# Mutations in a minibinder against DksA

The target was the RNA polymerase-binding transcription factor DksA from Microbacteriaceae.

Target sequence: MDDSRPADNRSRIESVLDAERADLEHSAERTRAERDDVRDGRADASADDEHDPEGSTLSSEWSRIEGIRRGLSARLKENMQAMARLTAGTYGLCTRCAGKIGAARLTARPSAGLCIDCARELEREKSGA

Starting binder sequence: SLYTQRKYDEDIKAAFRKIGVEDEDKLDAVVETVREMLKEGLLADDILDFVRRQFIRAGGGDPKNAKKLNALLKIVKNYYDRYQKELAQ

Predicted complex (target, then binder):
Amino acid sequence: MDDSRPADNRSRIESVLDAERADLEHSAERTRAERDDVRDGRADASADDEHDPEGSTLSSEWSRIEGIRRGLSARLKENMQAMARLTAGTYGLCTRCAGKIGAARLTARPSAGLCIDCARELEREKSGA
Amino acid sequence: SLYTQRKYDEDIKAAFRKIGVEDEDKLDAVVETVREMLKEGLLADDILDFVRRQFIRAGGGDPKNAKKLNALLKIVKNYYDRYQKELAQ
């Protein structure tokens, strides 16, 4: 029998979530380095730099970088919550309805906590009037 | 339509090529996976998150590529919206 398969599956999922976290942390480090460059005046923030025809101001660079930072923080939180569900033995179960989260959705979003139906409901609630 | 689908596939591949991805098997795998996710009825955010991860993994995670990533995500969002519109008809 395959009594070791649950442990192998958990290890595989843990590796996926660890890799996601590492990628997010790497992106956060790069974002911090870019912020430091803007703060120090070393960024390519010259508005008339011909290598950057769209041109940027220091204020707009700060706003862009801050938006990226907030997005990375939210994704790191989602990742941590997914790891907690893996530890608790509930990874792959929707936190709202307890139904299974589809394999295609977990391929797209390994840290997903909602099945597609509950995620659609949440999306409708956020975009509704 | 197959014509619209091929156009979006090529636009997605072109975005990855701009950051140096030349392996056609990898490019094919990305667009085939996006098509599968559309057929499975995934949310736009699911598909965008997948494409973002592939782009970052391919070396696009440097902040200098932020505009390229945003352009790619807009292509994928438009693809999703078009696909959803055709299903509603």

All structures and outcomes were computed predictions, not laboratory measurements.

## 1. R52K

The starting binder, which served as the first baseline, had no reliable placement on the target, so Arg52 in its helix 3 had no assignable contacts. R52K was predicted to be tolerated, with no appreciable change, and was not kept. The placement remained uncertain. Lysine preserved the positive charge, which may be why little changed.

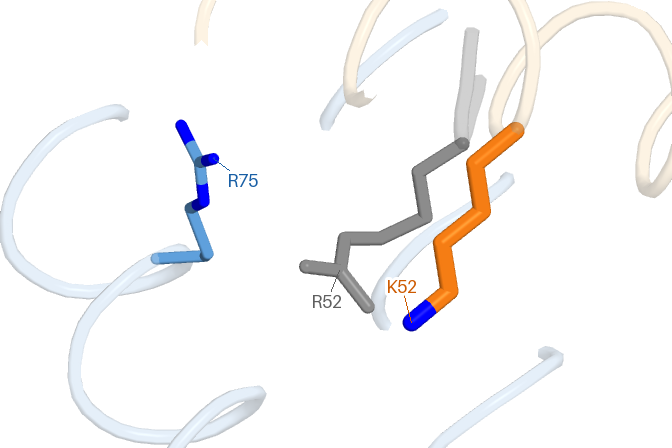
R52K near target Arg75, with the old side chain in gray, the new one in orange and the target in blue. Only one of the repeated predictions is pictured each time, with dashes for its possible hydrogen bonds; the text follows the consensus of the predictions, so the two can differ.

## 2. L42M + R53I

This design changed binder Leu42, in the loop between helices 2 and 3, and Arg53, in helix 3, neither of which had defined contacts. The pair was predicted to be damaging and was dropped. No dependable binding mode emerged, so the effect of a more flexible methionine could not be separated from that of replacing arginine with a branched hydrophobic residue.

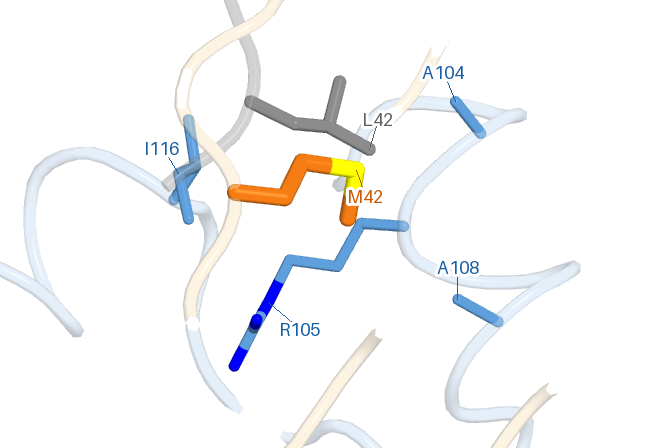
L42M with target Ala104, Arg105, Ala108 and Ile116.

## 3. R57S

R57S shortened Arg57 in binder helix 3, whose partners were likewise undefined. The mutation was predicted to be damaging, and the baseline stood. Serine favors helices less than arginine does, but the binder's position stayed unresolved and no contacts explained the result.

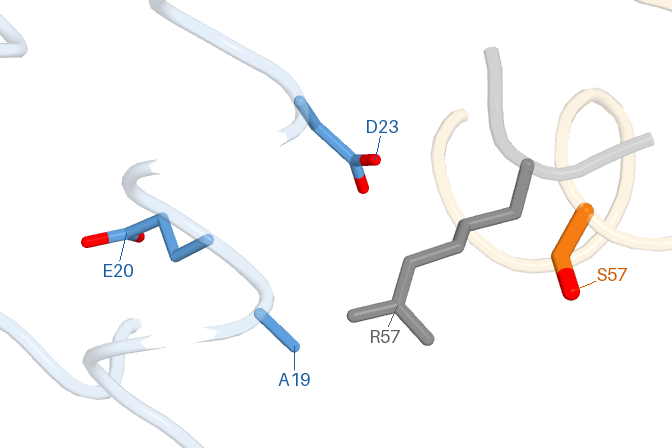
R57S with target Ala19, Glu20 and Asp23.

## 4. L43S + F50Y

Binder loop residue Leu43 became a small polar serine, while Phe50 in helix 3 gained a hydroxyl. Neither had established contacts. Together the mutations were predicted to be damaging and were discarded. The binder again lacked a credible placement. Both changes reduced hydrophobic character, a possible cause, although neither was tested alone.

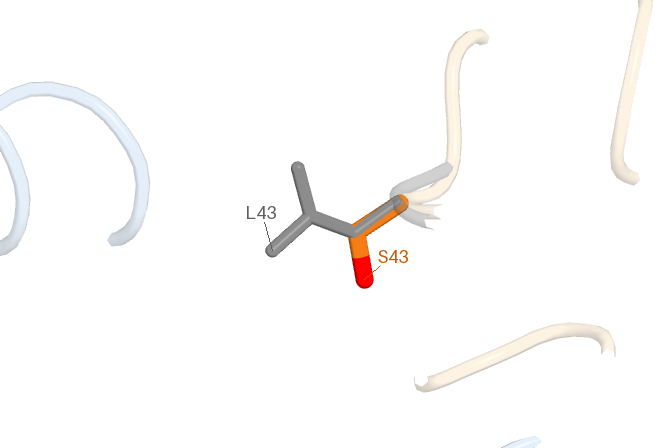
L43S, with the old binder laid onto the new pose and no target residue close enough to draw.

## 5. R52E

R52E reversed the charge of Arg52 in binder helix 3, which still had no assignable partner. The reversal was predicted to be strongly advantageous, and this design became the baseline.

The binder now adopted a defined pose, with Glu52 forming salt bridges to target Arg69 and Arg75. Because lysine had made no difference here, the gain probably came from removing a positive charge that the target's arginines repelled, perhaps helped by the new attraction.

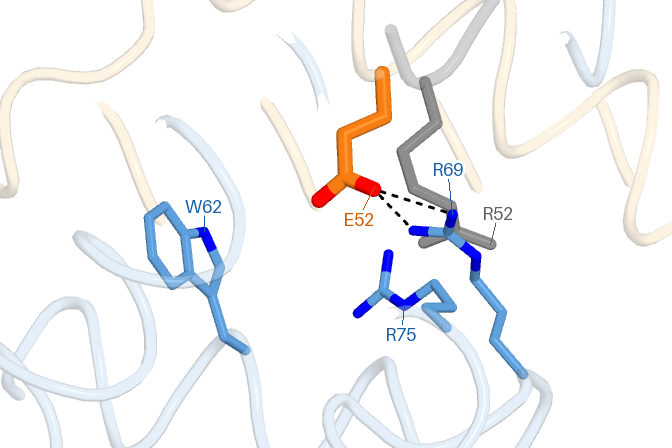
R52E with target Trp62, Arg69 and Arg75.

## 6. L43F

Leu43 in the binder loop rested against target Ile116. Its replacement by phenylalanine was predicted to be advantageous and was carried forward with R52E.

Phe43 kept the Ile116 contact and also reached target Ala119, Arg120 and Glu123, suggesting that the larger ring covered this helical surface better. The pose shifted, and binder Leu48 lost its packing against target Arg69, while binder Asp49 lost its salt bridges to Arg69 and Arg70. The new arrangement apparently outweighed those losses.

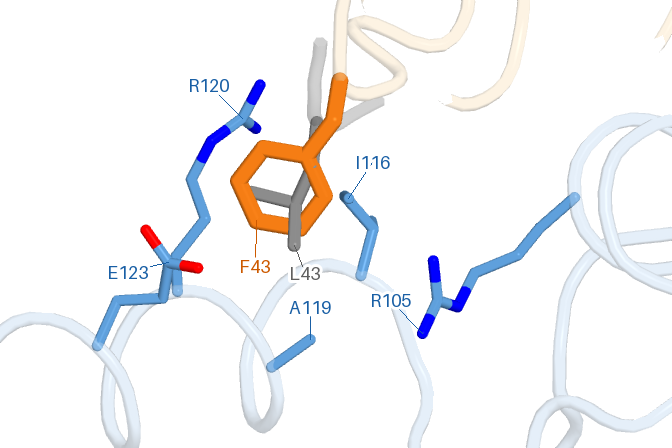
L43F with target Arg105, Ile116, Ala119, Arg120 and Glu123.

## 7. D46K

Asp46 in binder helix 3 formed salt bridges with target Arg105 and Arg109 and also packed against the latter. Lysine at this position was predicted to be severely damaging and was rejected. The binder could no longer be placed with confidence, most likely because the mutation removed those bridges and set a positive charge against the arginines.

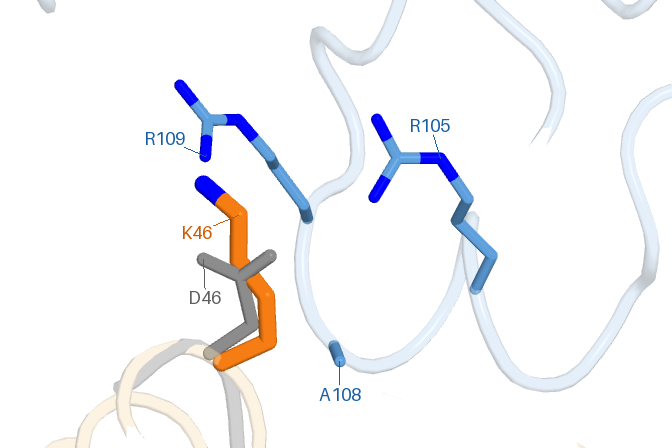
D46K laid onto the earlier design's pose, with target Arg105, Ala108 and Arg109.

## 8. F43Y

F43Y added a hydroxyl to the binder loop ring that lay against target Ile116, Ala119, Arg120 and Glu123. This design was predicted to be highly damaging, so Phe43 was retained. The defined pose disappeared. The hydroxyl may have lacked room, or may have been buried without a hydrogen-bonding partner.

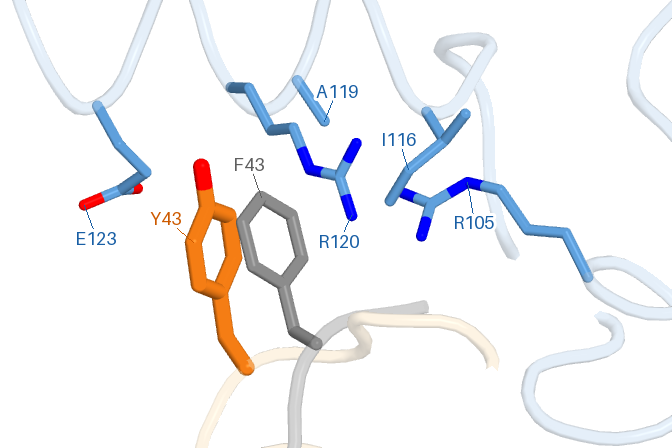
F43Y with target Arg105, Ile116, Ala119, Arg120 and Glu123.

## 9. L42W

The neighboring binder residue, Leu42, packed against target Ala104 and Arg105. Substituting tryptophan was predicted to be strongly damaging, and the baseline was unchanged. No reliable complex remained, plausibly because the bulky indole could not fit the space that leucine occupied.

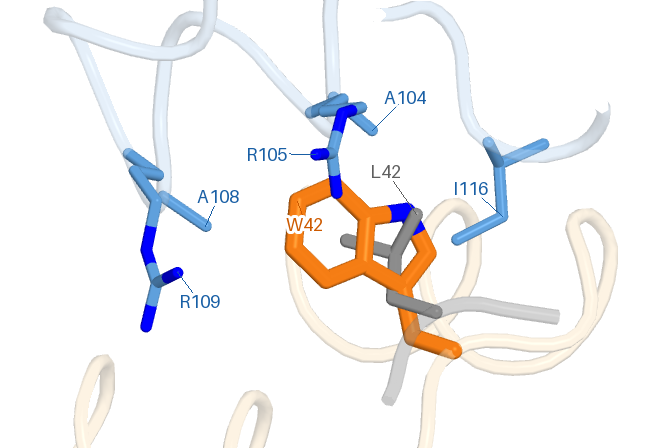
L42W with target Ala104, Arg105, Ala108, Arg109 and Ile116.

## 10. F43P + E52R

Proline replaced binder Phe43, which covered target Ile116, Ala119, Arg120 and Glu123. Arginine replaced binder Glu52, which had no persistent target contact in the current baseline. The combination was predicted to be severely damaging and was not adopted.

The binding mode became indeterminate. Proline removed the aromatic ring and constrained the loop backbone, while arginine restored the starting positive charge. Either or both could have been responsible.

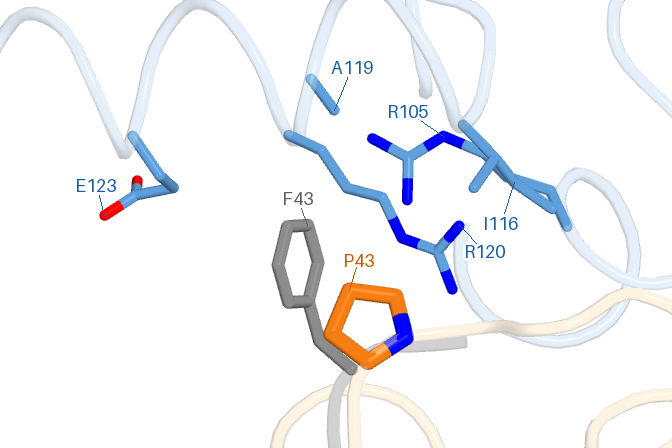
F43P with target Arg105, Ile116, Ala119, Arg120 and Glu123.

## 11. L42I

L42I moved the branch point of the binder side chain lying against target Ala104 and Arg105. It was predicted to be tolerated, with no clear gain, so Leu42 stayed. Ile42 touched the same residues, consistent with a site suited to a medium-sized aliphatic group. Elsewhere, a salt bridge from binder Arg57 to target Asp23 disappeared without evident cost.

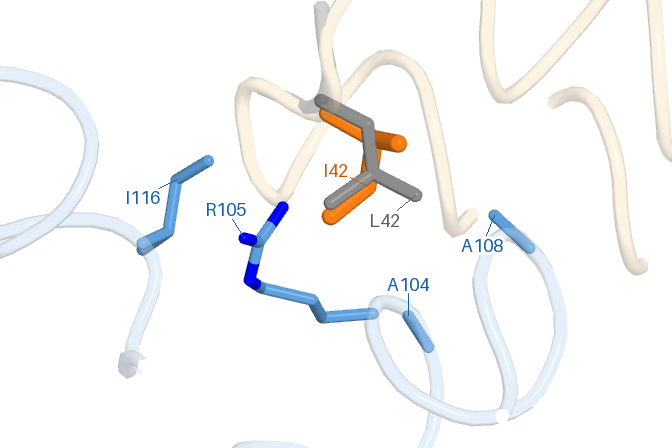
L42I with target Ala104, Arg105, Ala108 and Ile116.

## 12. D45E + E52Q

In binder helix 3, Asp45 was lengthened to glutamate and Glu52 was neutralized to glutamine. Neither had been in sustained contact with the target. The pair was predicted to be advantageous, and both mutations entered the baseline.

The new residues also lacked stable partners, and the bridge from binder Arg57 to target Asp23 was lost. The contacts therefore did not explain the gain, and neither mutation could be credited alone. The result did suggest that position 52 needed no negative charge in this background.

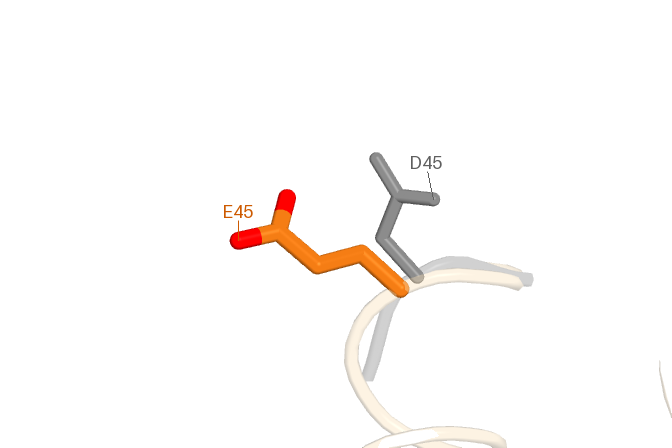
D45E, with no target residue close enough to draw.

## 13. N78D

Asn78 lay in binder helix 4 and made no lasting contact with the target. Aspartate there was predicted to be tolerated but brought no benefit, and it was not retained. Although the pose shifted, Asp78 found no partner either. Extra negative charge away from the interface seemed to offer little.

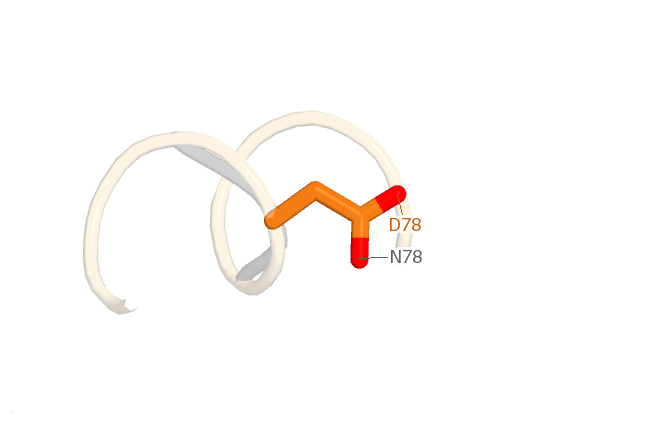
N78D, with the old binder laid onto the new pose and no target residue close enough to draw.

## 14. A15L + T33S

This design enlarged Ala15 in binder helix 1, which had no regular target contact, and trimmed Thr33 in helix 2, which grazed target Thr107. The mutations were predicted to be tolerated, leaving the design level with the baseline, which was kept.

Neither Leu15 nor Ser33 engaged the target consistently, suggesting that both positions were peripheral. Binder Arg53 came near the similarly charged target Arg75 without a net penalty.

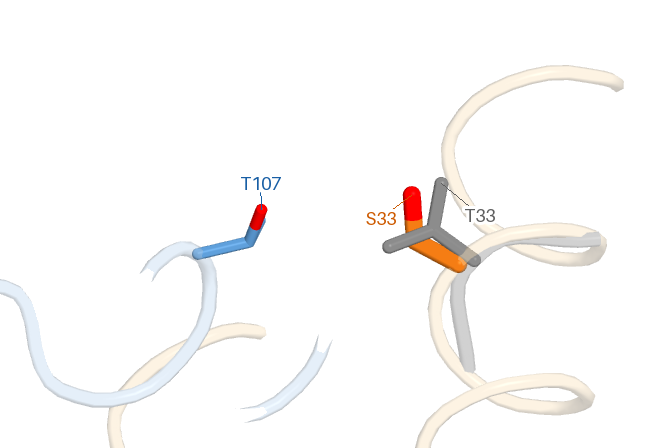
T33S, from the paired mutations, with target Thr107.

## 15. T33S

T33S alone removed a methyl group from the binder residue that brushed target Thr107. This too was predicted to be tolerated and essentially neutral, and Thr33 remained. Ser33 had no persistent contact, so the light touch on Thr107 probably contributed little. Comparison with the previous design implied that A15L also had little effect.

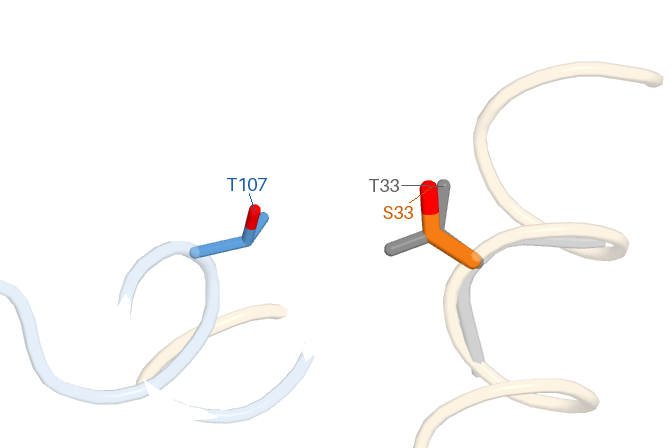
T33S alone, with target Thr107.

## 16. F43L

F43L restored the original leucine to the binder loop, in place of the ring spanning target Ile116, Ala119, Arg120 and Glu123. The reversion was predicted to be highly damaging and was rejected.

In a shifted pose, Leu43 reached only Ile116 and Arg120, and binder Leu42 lost its own contact with target Ile116. The phenyl ring thus appeared both to cover more of the target and to help seat the loop.

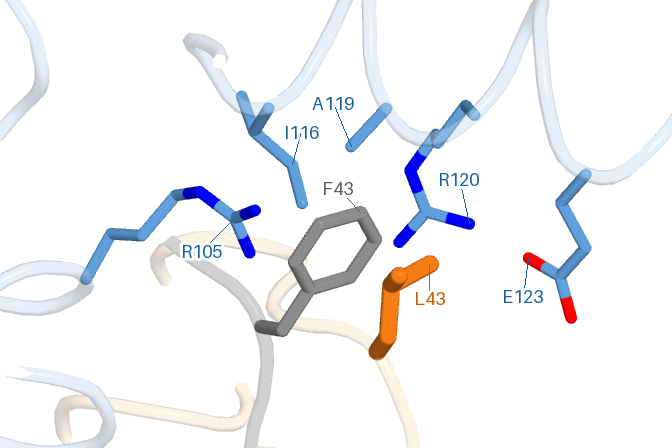
F43L with target Arg105, Ile116, Ala119, Arg120 and Glu123.

## 17. E40R

Glu40 in binder helix 2 packed against target Ala104. Changing it to arginine was predicted to be strongly damaging, and the baseline stood. The binder moved, and Arg40 only skimmed target Ala104 and Ile116. Glu40 had no salt bridge to lose, so the likelier causes were poorer packing and added positive charge near an arginine-rich surface.

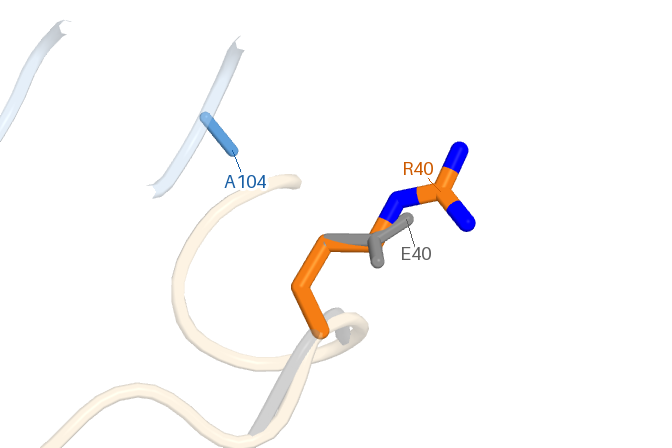
E40R with target Ala104, the old binder laid onto the new pose.

## 18. F50M

Phe50 in binder helix 3 sat against target Thr107. Methionine in its place was predicted to be damaging and was not kept. Met50 packed against target Ala108 instead, and binder Arg53 approached target Arg75. Loss of the rigid ring may have loosened the packing. Repulsion was a less convincing explanation, since the same arginines had approached each other in design 14 without a net cost.

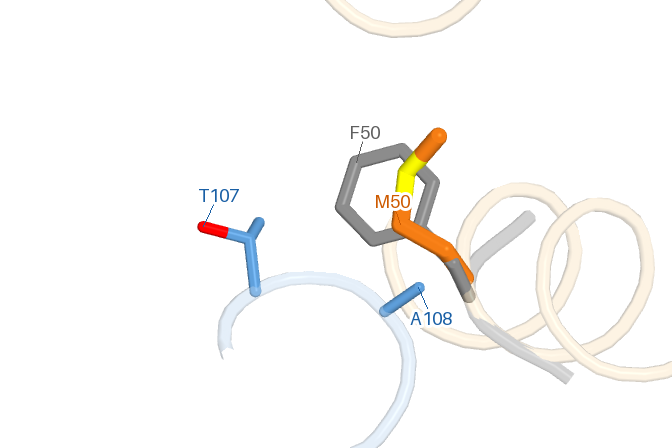
F50M with target Thr107 and Ala108.

## Final design and interface preferences

The best design overall was design 12, which differed from the start by L43F + D45E + R52Q. Together these mutations were predicted to be strongly advantageous and gave a confidently modelled interface.

Final binder sequence: SLYTQRKYDEDIKAAFRKIGVEDEDKLDAVVETVREMLKEGLFAEDILDFVQRQFIRAGGGDPKNAKKLNALLKIVKNYYDRYQKELAQ

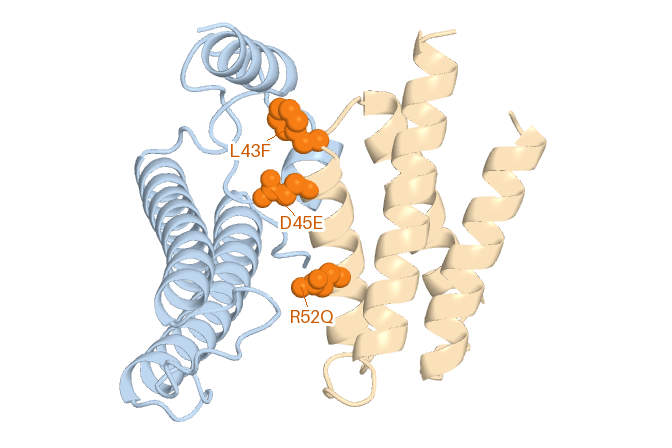
The final complex, with the target in pale blue, the binder in pale orange and side chains that differ from the start as orange spheres.

The predictions favored a hydrophobic binder loop flanked by acidic residues, set against a target surface where arginines surrounded alanines and Ile116. Binder position 43 did best with phenylalanine, which spanned target Ile116, Ala119, Arg120 and Glu123. Position 42 suited leucine or isoleucine against target Ala104 and Arg105, and Asp46 supplied the negative charge that paired with target Arg105 and Arg109.

Around this core, binder Glu40 was preferred to arginine beside target Ala104, and Phe50 to methionine beside target Thr107. In the final model, binder Met37 also packed against target Thr107 and Ala108, binder Gly41 made a backbone hydrogen bond to target Arg120, and binder Asp49 formed a salt bridge with target Arg75. Binder Arg53 hydrogen-bonded to the target backbone at Thr107 and Ala108. None of these further contacts was tested in isolation.

Binder positions 15, 33 and 78 appeared indifferent to the mutations tried, and position 52 accepted glutamate or, alongside Glu45, glutamine. The predictions argued against positive charge at binder positions 40, 46 and 52, a side chain as bulky as tryptophan at 42, and a smaller or hydroxyl-bearing replacement for Phe43.